# Binding an extended strand of a Clp protease subunit

A site made of an extended strand and its flanking loops poses a mixed chemical problem. Backbone amides need hydrogen-bond partners, nonpolar side chains need cover, and nearby lysines and arginines bring positive charge. The target here is the proteolytic subunit of an ATP-dependent Clp protease from the Patescibacteria group, and the binder is a 70-residue miniprotein. All structures and outcomes below are predictions, with no input from binding measurements.

Target sequence: MPKVKKQKRKNKVISSTKKRQTVSLMSDYFILFSGVIDKEPAERLLSAMNNAGKNGVGRIVIFFSSFGGSIYHGFQLATIIQNSKIPIVIHATNHIDSIANVVYLSAKQRSAESHAKFYLHGASTTGSFNERELKDALSATQTNNSRIAYFISENTNLPLTKVKSLMEEGVTISAQDALKYGIANEVIHKQIPNGVLREDIIYID

Starting binder sequence: GEYAEYPIPLLSDGGEPLTKEQRLELARAVLREQLPDPDDEDEYEALLEEARRMIERNIYFYVFVEIEDD

Here is the predicted structure of the unmutated complex.
């Protein structure tokens, strides 16, 4: 039974250059993440990515939103995502706050809904501190701000000084500005294809 | 590079489940269109067998075609 198919295409270059093509099959592994970046949600995300690798899937697609959380777990995830042998696409569905931006930026392929927002803010710490502990907390916070700023500047079009300024101000960036800044590579609506079974989707909240 | 994705869906346009045979015929048509050259027959057959395995497992997948300059 032949069927007319929709093709999805990017603009073609009209050129005299010789062109080569590669044909392959891609199977997507869908993860919906809306949790806090903390120990248990991070472990669940890591476990899901490992299972994708064991099952031989061609691409991991993470529908991602998060209010942030632990800097430690954010960088742990970022390292694993950057080093993933399976291509990872992260699609921002809503709010990407604080350290969640580091997780988002760790993927090379990044898309966002038109209503998605990216909130950059300096690291914070809370607690009860004596004088020495206050100095230690300030030093740790400054180091974390520097770590985050370097990561953002290395993975976007934003110079380090601009990133530091945005973080100090505490700014929310629209999806359109995120595209301009190189935070997102694409602004597009995405959904999980109809018919994908619920048990084949990993939910982390 | 330029790329194209050709979905091999789980449901018809009307929302009804496609049979495994229907999905295989879609995969065959797409792969033949993308690999029409007799010199590509081994590649075509390998990809079709991979598609058959994914279809048997009810896996959503697509044919990915990447075009490179030079």
């Amino acid at each position: 039974m032949p069927k007319v198919k929709k093709q999805k295409r990017k603009n073609k270059v009209i050129s005299s250059t010789k062109k080569r093509q590669t044909v392959s099959l891609m199977s997507d592994y869908f993860i919906l993440f809306s949790g806090v970046i903390d120990k248990e949600p991070a472990e669940r995300l890591l476990s899901a990515m490992n299972n994708a690798g064991k099952n031989g899937v061609g691409r991991i697609v993470i529908f991602f939103s998060s209010f942030g959380g632990s800097i430690y777990h954010g960088f742990q995830l970022a390292t694993i995502i950057q080093n993933s042998k399976i291509p990872i696409v992260i699609h921002a569905t809503n709010h990407i706050d604080s350290i969640a931006n580091v997780v988002y930026l760790s993927a090379k392929q990044r898309s966002a809904e038109s209503h998605a927002k990216f909130y950059l803010h300096g690291a914070s710490t809370t607690g009860s501190f004596n004088e020495r502990e206050l100095k230690d907390a300030l030093s740790a916070t400054q180091t974390n701000n520097s770590r985050i700023a370097y990561f953002i500047s290395e993975n976007t079009n934003l110079p380090l000084t601009k990133v530091k300024s945005l973080m100090e101000e505490g700014v929310t960036i629209s999806a359109q500005d995120a595209l301009k800044y190189g935070i997102a590579n694409e602004v597009i609506h995405k959904q999980i294809p109809n018919g994908v079974l619920r048990e084949d989707i990993i939910y982390i909240d | 590079g330029e790329y194209a994705e050709y979905p091999i869906p789980l449901l018809s346009d009307g929302g009804e489940p496609l049979t495994k045979e229907q999905r295989l015929e879609l995969a065959r048509a797409v792969l033949r269109e993308q690999l029409p050259d007799p010199d590509d027959e081994d590649e075509y057959e390998a990809l079709l067998e991979e598609a058959r395995r994914m279809i048997e497992r009810n896996i959503y997948f697509y044919v990915f075609v990447e075009i490179e300059d030079d």

At the outset, the binder's second strand pairs with target residues Arg20 to Met26, while its helices lie against the side chains of target Val23 and Leu25. Binder Leu10, Leu11 and Tyr60 reach the target loop around Gly195. Each design is made from, and compared with, the template, meaning the best design so far. Replacements always refer to the binder.

## The strand and its flanking contacts

Design 1 combines Y60K and E68L. In the template, Tyr60 rests on target Phe30, Pro193 and Val196, and Glu68 forms a backbone hydrogen bond with target Arg20. The pair is computed to be unfavorable and is not kept. Leu68 preserves that bond and contacts target Arg20, Gln21 and Thr22, but Lys60 trades the ring's packing for a backbone bond to target Gly56, and the binder shifts. Lost nonpolar cover or added positive charge beside a basic site could be responsible.

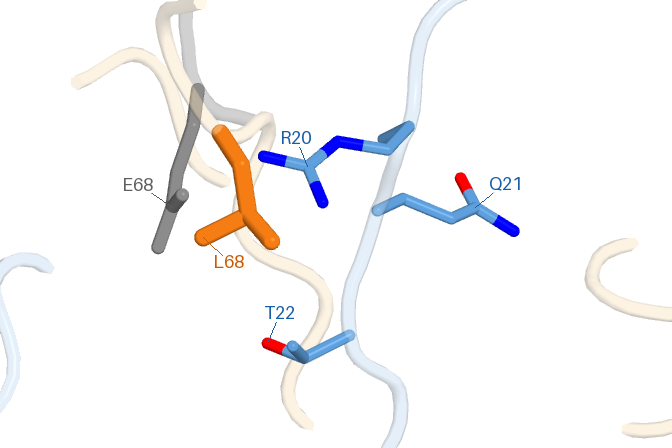
E68L beside target Arg20, Gln21 and Thr22, with the old binder overlaid on the new pose; old side chains are gray, new ones orange and target residues blue. Each close-up shows one of several predicted models, with close polar atoms joined by dashes; the discussion ignores those that don't recur across predictions.

Design 2 carries E33H and L35M. Glu33 has no persistent target contact, while Leu35 lies against target Val23. The modelled interface improves, and this design becomes the template. His33 also stays clear of the target, and Met35 retains the valine contact. Binder Leu10 rearranges, forming a backbone bond to target Gly195 and touching Leu197. The flexible methionine may fit the valine better, although its effect is not isolated.

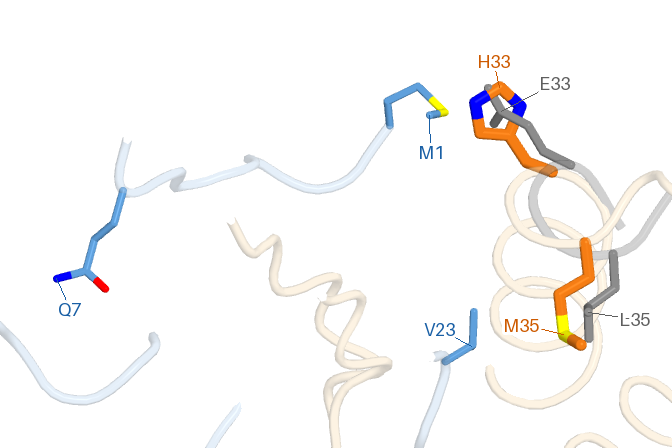
L35M and E33H, shown with target Met1, Gln7 and Val23.

Design 3 introduces A51I and Y62W. Ala51 only grazes target Leu25, whereas Tyr62 pairs with the backbone of target Met26 and hydrogen-bonds to Asp28 and Arg59. Computed binding goes down sharply. Trp62 keeps the backbone pairing and lies over target Met26 to Asp28, but lacks both other hydrogen bonds. Ile51 reaches target Leu25, while binder Phe61 loses contact with it. Either the missing hydroxyl or crowding around the leucine could explain the decline.

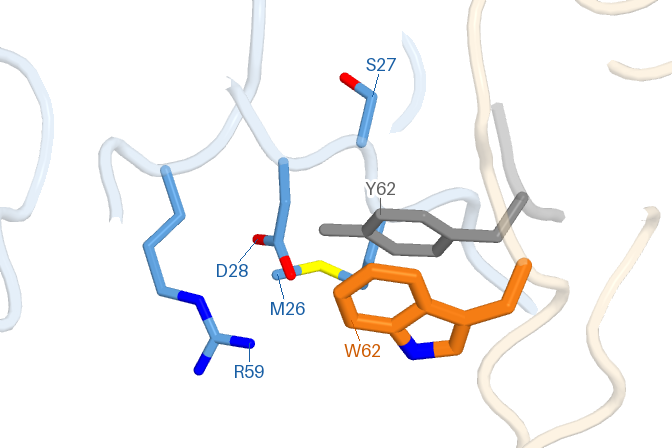
Y62W with target Met26, Ser27, Asp28 and Arg59.

In design 4, the replacements are E5R and L47V. Glu5 forms a salt bridge with target Arg59, and Leu47 touches target Val23. The combination is predicted to impair binding severely. Arg5 puts a positive charge beside the target arginine, turning an attraction into a probable repulsion. The shorter Val47 contacts target Leu25 instead of Val23 and may also contribute.

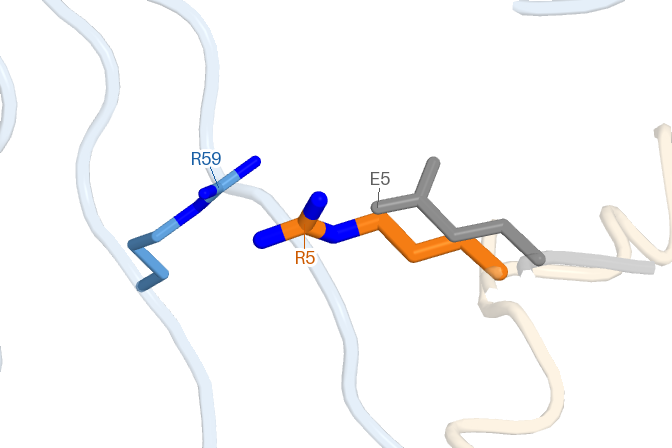
E5R next to target Arg59.

## Contacts around target Val23 and the Pro193 loop

Design 5 pairs L11Y with M35L. Leu11 sits against target Gly195 and Leu197, and Met35 against target Val23. This design is inferior by the score, so the template stands. Tyr11 retains only the Leu197 contact, while Leu35 still meets the valine. The larger ring may fit the loop poorly, or restoring leucine may undo part of the gain in design 2.

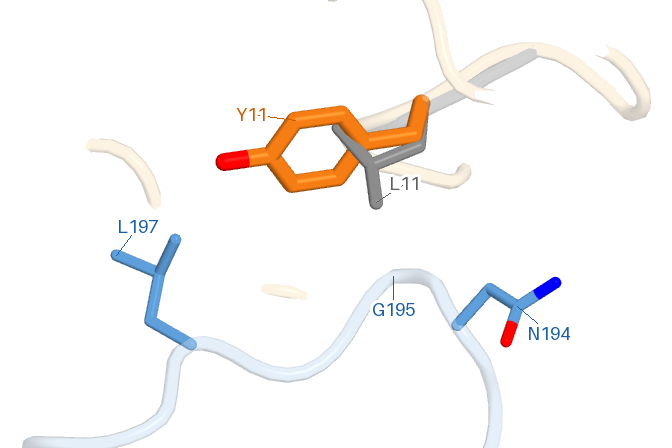
L11Y near target Asn194, Gly195 and Leu197, with the old binder overlaid on the new pose.

Design 6 contains L47I and Y60H. Leu47 contacts target Val23, and Tyr60 spreads across target Phe30, Pro193, Gly195 and Val196. Computed binding goes up, and both replacements pass into the template. Ile47 spans target Val23 and Leu25, while His60 touches only Pro193. The binder shifts, placing its Leu10 on target Gly195 and Val196 and its Leu11 on Asn194. The smaller ring may leave these leucines room to settle against the loop.

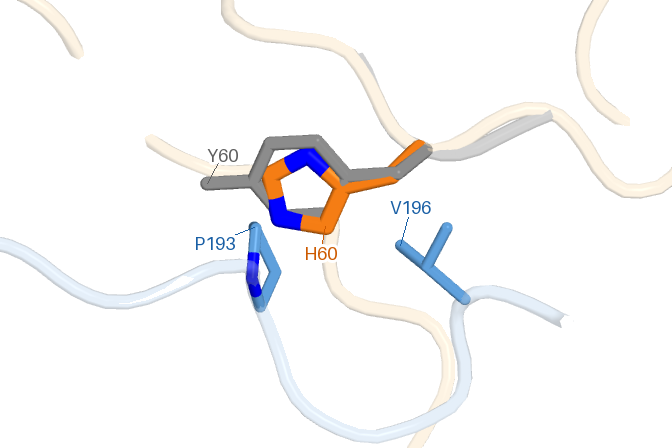
Y60H beside target Pro193 and Val196, with the old binder overlaid on the new pose.

Design 7 makes the replacements Q34E and H60Y. Gln34 hydrogen-bonds to target Gln21 through both backbone and side chain, and His60 rests on target Pro193. The modelled interface deteriorates. Glu34 keeps only the backbone bond. Tyr60 adds contacts with target Gly195 and Val196, but binder Leu10 leaves its packing on those residues as the pose moves, and the salt bridge from binder Glu5 to target Arg59 breaks. The broader reach of tyrosine may come at the expense of other contacts.

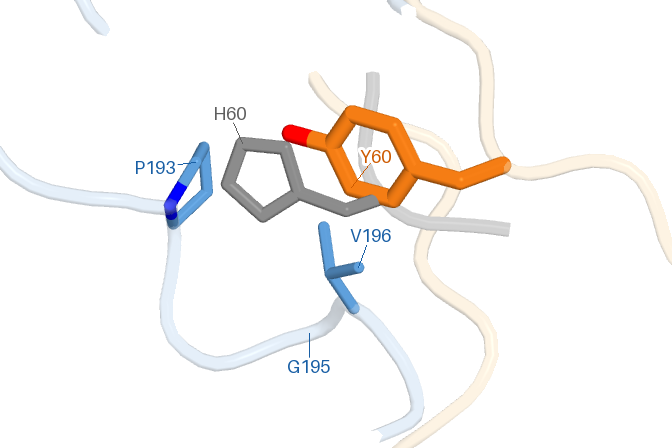
H60Y with target Pro193, Gly195 and Val196.

## Side chains along the paired strand

Design 8 brings together E43D and F64V. Glu43 brushes target Val23, while Phe64 pairs with the backbone of target Ser24 and covers Met26. The replacements are predicted to improve binding, and the design becomes the template. Asp43 has no lasting contact, and Val64 keeps the backbone bond but gives up the methionine as the pose adjusts. Valine's preference for strands might help, but the contacts themselves do not explain the gain.

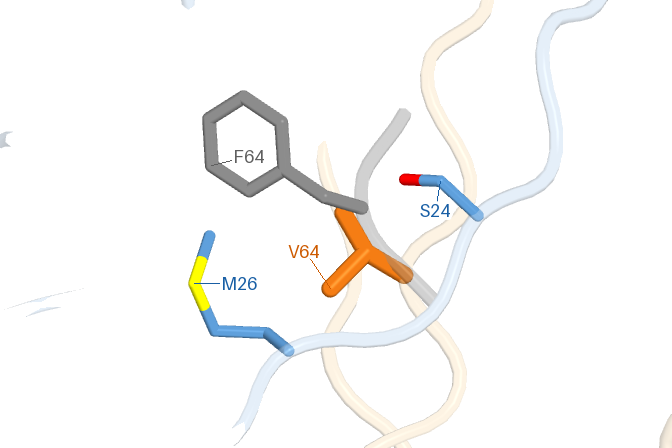
F64V opposite target Ser24 and Met26.

Design 9 combines G1A and F61H. Gly1 makes no regular target contact, and Phe61 lies on target Leu25 and Ser27. The result is computed to be strongly unfavorable. Ala1 remains free, and His61 touches only the serine. The binder moves and loses a salt bridge between its Asp37 and target Lys18. A smaller, more polar ring probably covers the target leucine less well than phenylalanine does.

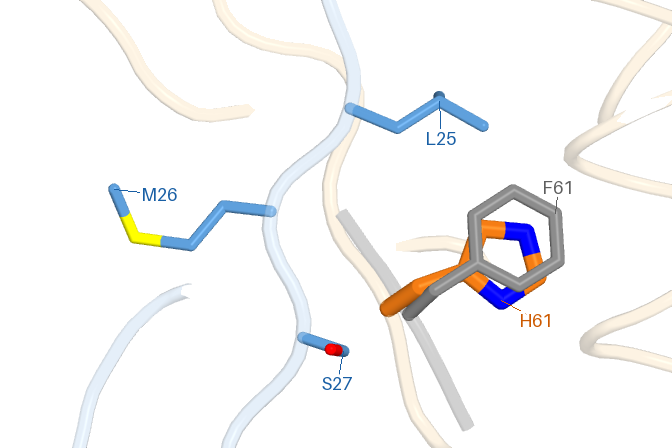
F61H with target Leu25, Met26 and Ser27.

Design 10 carries I47L and E66Y. Ile47 touches target Val23 and Leu25, and Glu66 pairs with the backbone of target Thr22. Computed binding is essentially unchanged, and the template is retained. Leu47 contacts target Val23 and Ser24, Tyr66 keeps the backbone bond, and binder Glu68 gains a salt bridge to target Arg20. Position 66 appears to contribute mainly through its backbone.

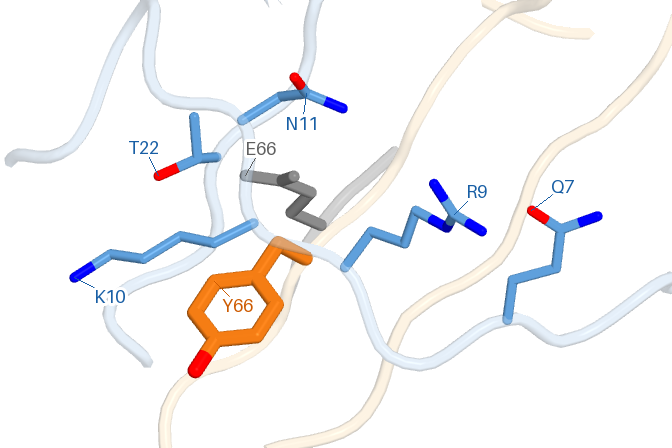
E66Y with target Thr22 and the nearby Gln7, Arg9, Lys10 and Asn11.

Design 11 introduces Y3W and M35H. Tyr3 lightly touches target Gln7 and Arg59, and Met35 covers target Val23. Computed binding goes down. Trp3 finds no stable partner, His35 hardly reaches the valine, and binder Gln34 loses its backbone bond to target Gln21. Together with designs 2 and 5, this suggests that a flexible nonpolar chain suits position 35, though each comparison includes a second replacement.

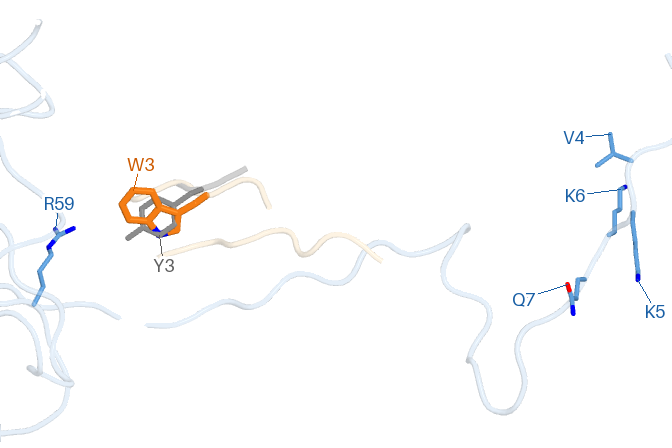
Y3W near target Val4 to Gln7 and Arg59.

## The loops and the strand between them

In design 12, L11A accompanies H60Y. Leu11 contacts target Asn194 and Gly195, and His60 contacts target Pro193. The modelled interface deteriorates markedly. Ala11 only skims the glycine. Tyr60 reaches target Val196 as well as Pro193, while binder Leu10 loses Val196 in a shifted pose. Binder Tyr62 gains contacts with target Met26 and Asp28, which do not make up the deficit. Alanine is probably too short here, and tyrosine may again displace Leu10.

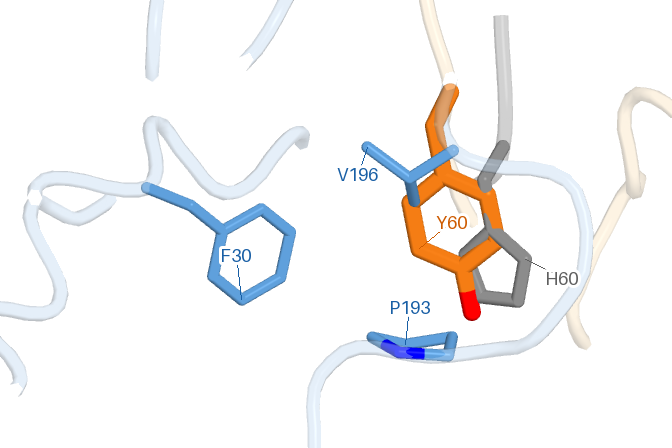
H60Y with target Phe30, Pro193 and Val196.

Design 13 pairs I47L with V64R. Ile47 spans target Val23 and Leu25, and Val64 bonds to the backbone of target Ser24. By the score, this design is about level with the template, which stays in place. Leu47 again touches target Val23 and Ser24. In a shifted pose, Arg64 keeps the backbone bond and lies on target Met26, close to the like charge of Arg59. Packing may offset repulsion. Two neutral results with Leu47 also suggest that His60 mattered more than Ile47 in design 6.

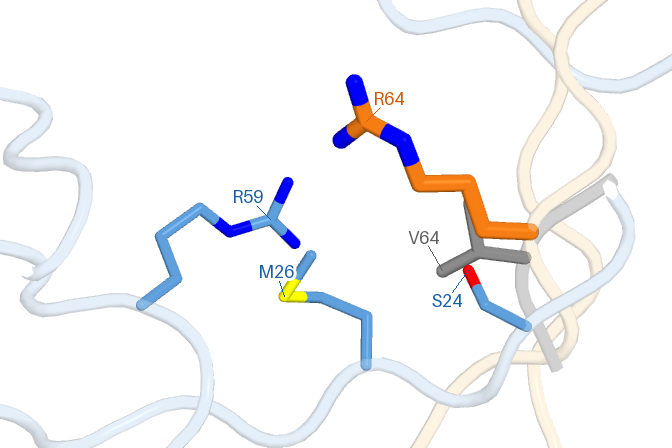
V64R with target Ser24, Met26 and Arg59.

Design 14 contains D37W and V65F. Asp37 forms a salt bridge with target Lys18, and Val65 touches target Gln21. No appreciable change in binding is predicted, and neither replacement is adopted. The pose moves, with Trp37 grazing target Lys10 and Asn11 and Phe65 resting on target Val23. The salt bridge may be dispensable, or the new nonpolar contact may compensate for its loss.

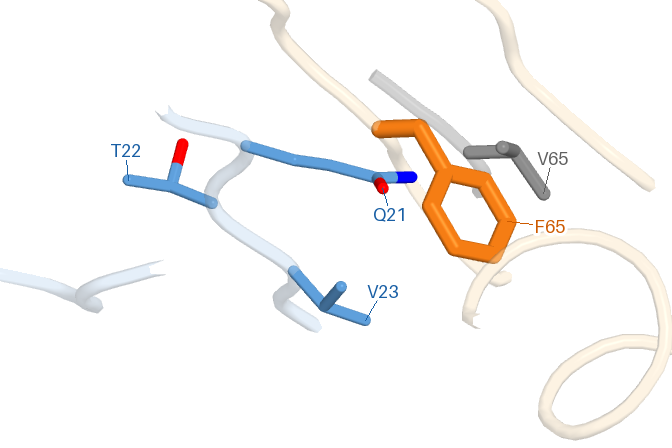
V65F beside target Gln21, Thr22 and Val23.

Design 15 combines L10A and L31F. Leu10 covers target Gly195 and Val196, whereas Leu31 makes only marginal contact with target Val23. Computed binding goes down steeply. Phe31 reaches target Val23 and Leu25, but Ala10 scarcely meets the loop. Binder Leu11 also leaves target Asn194, and the salt bridge to target Lys18 disappears. Shortening Leu10 plausibly weakens the hold on the loop, though the bulk of Phe31 could also disturb the fit.

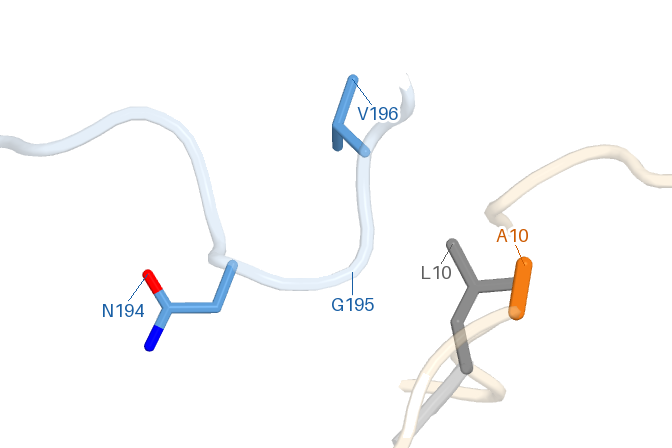
L10A with target Asn194, Gly195 and Val196.

## The two ends of the paired strand

Design 16 makes the replacements F61M and E68R. Phe61 contacts target Leu25 and Ser27, and Glu68 pairs with the backbone of target Arg20. The design is far inferior by the score. Met61 leaves the leucine and only brushes target Met26 and Ser27. Arg68 retains the backbone bond but brings positive charge close to Arg20. Lost aromatic packing and charge repulsion are both plausible causes.

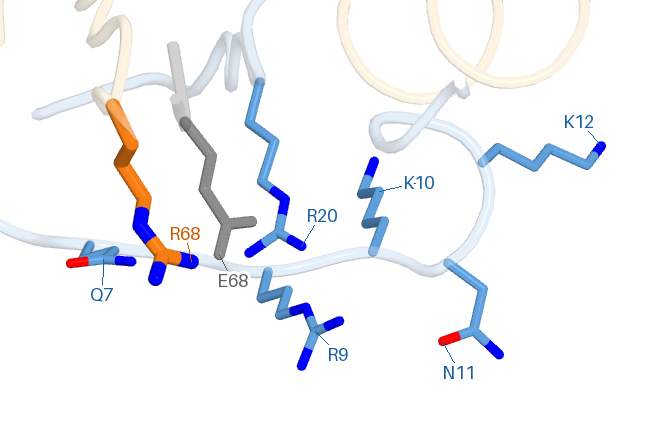
E68R with target Arg20, Gln7 and Arg9 to Lys12.

Design 17 carries L10I and F61S. Leu10 rests on target Gly195 and Val196, and Phe61 on target Leu25 and Ser27. The pair is predicted to impair binding greatly. No reliable pose emerges, so new contacts cannot be assigned. Serine removes nearly all the nonpolar surface at position 61, a likely cause given designs 9 and 16, although the altered branching of Ile10 may add to it.

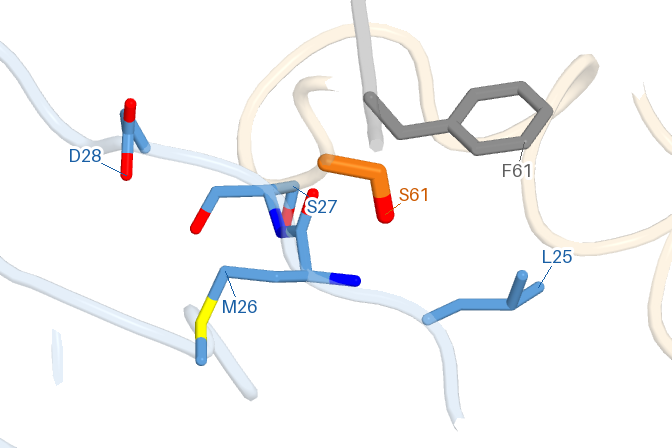
F61S with target Leu25 to Asp28, the variant being overlaid on the template's pose.

Design 18 introduces E68D and D69G. Glu68 bonds to the backbone of target Arg20, and Asp69 forms a salt bridge with target Lys19. The modelled interface is about as good as before, and the template remains. Asp68 keeps the bond and lies against Arg20, while Gly69 has no consistent contact. Binder Glu2 gains a salt bridge to target Lys6. Such peripheral ion pairs may be interchangeable.

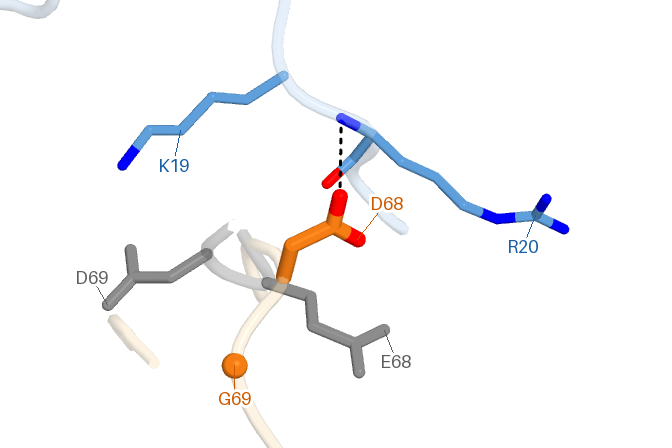
E68D and D69G beside target Lys19 and Arg20, with the old binder overlaid on the new pose.

## The complex and the requirements of the site

The best design overall is design 8, which carries E33H, L35M, E43D, L47I, Y60H and F64V. Its interface is modelled with confidence, and its predicted binding is far better than that of the starting binder.

Final binder sequence: GEYAEYPIPLLSDGGEPLTKEQRLELARAVLRHQMPDPDDEDDYEAILEEARRMIERNIHFYVVVEIEDD

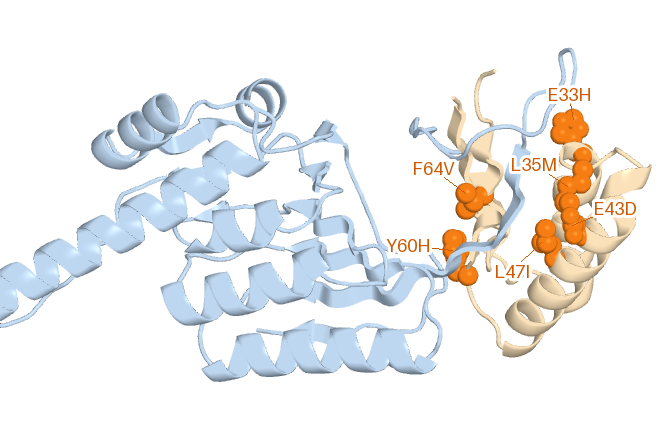
The final complex, with the target pale blue, the binder pale orange and the side chains that differ from the start shown as orange spheres.

Because replacements come in pairs, single-position preferences remain inferences. The predictions favor a binder strand whose positions 62, 64, 66 and 68 pair with the backbones of target Met26, Ser24, Thr22 and Arg20. Side chains at 64 and 66 have some freedom, with valine at 64 in the best design, while tyrosine appears preferable to tryptophan at 62.

Nonpolar cover of target Leu25 and Val23 is also favored. Phenylalanine at binder position 61 has the most consistent support, since all three designs that replace it fare much worse. Methionine at 35 and isoleucine or leucine at 47 suit target Val23. At the target loop from Pro193 to Val196, the predictions favor leucines at binder positions 10 and 11 beside a compact histidine at 60.

Acidic side chains are favored at position 5, facing target Arg59, and at 68, beside target Arg20. The changes to avoid, on these predictions, are arginine at either of those positions, alanine at 10 or 11, tyrosine or lysine at 60, and loss of the phenyl ring at 61.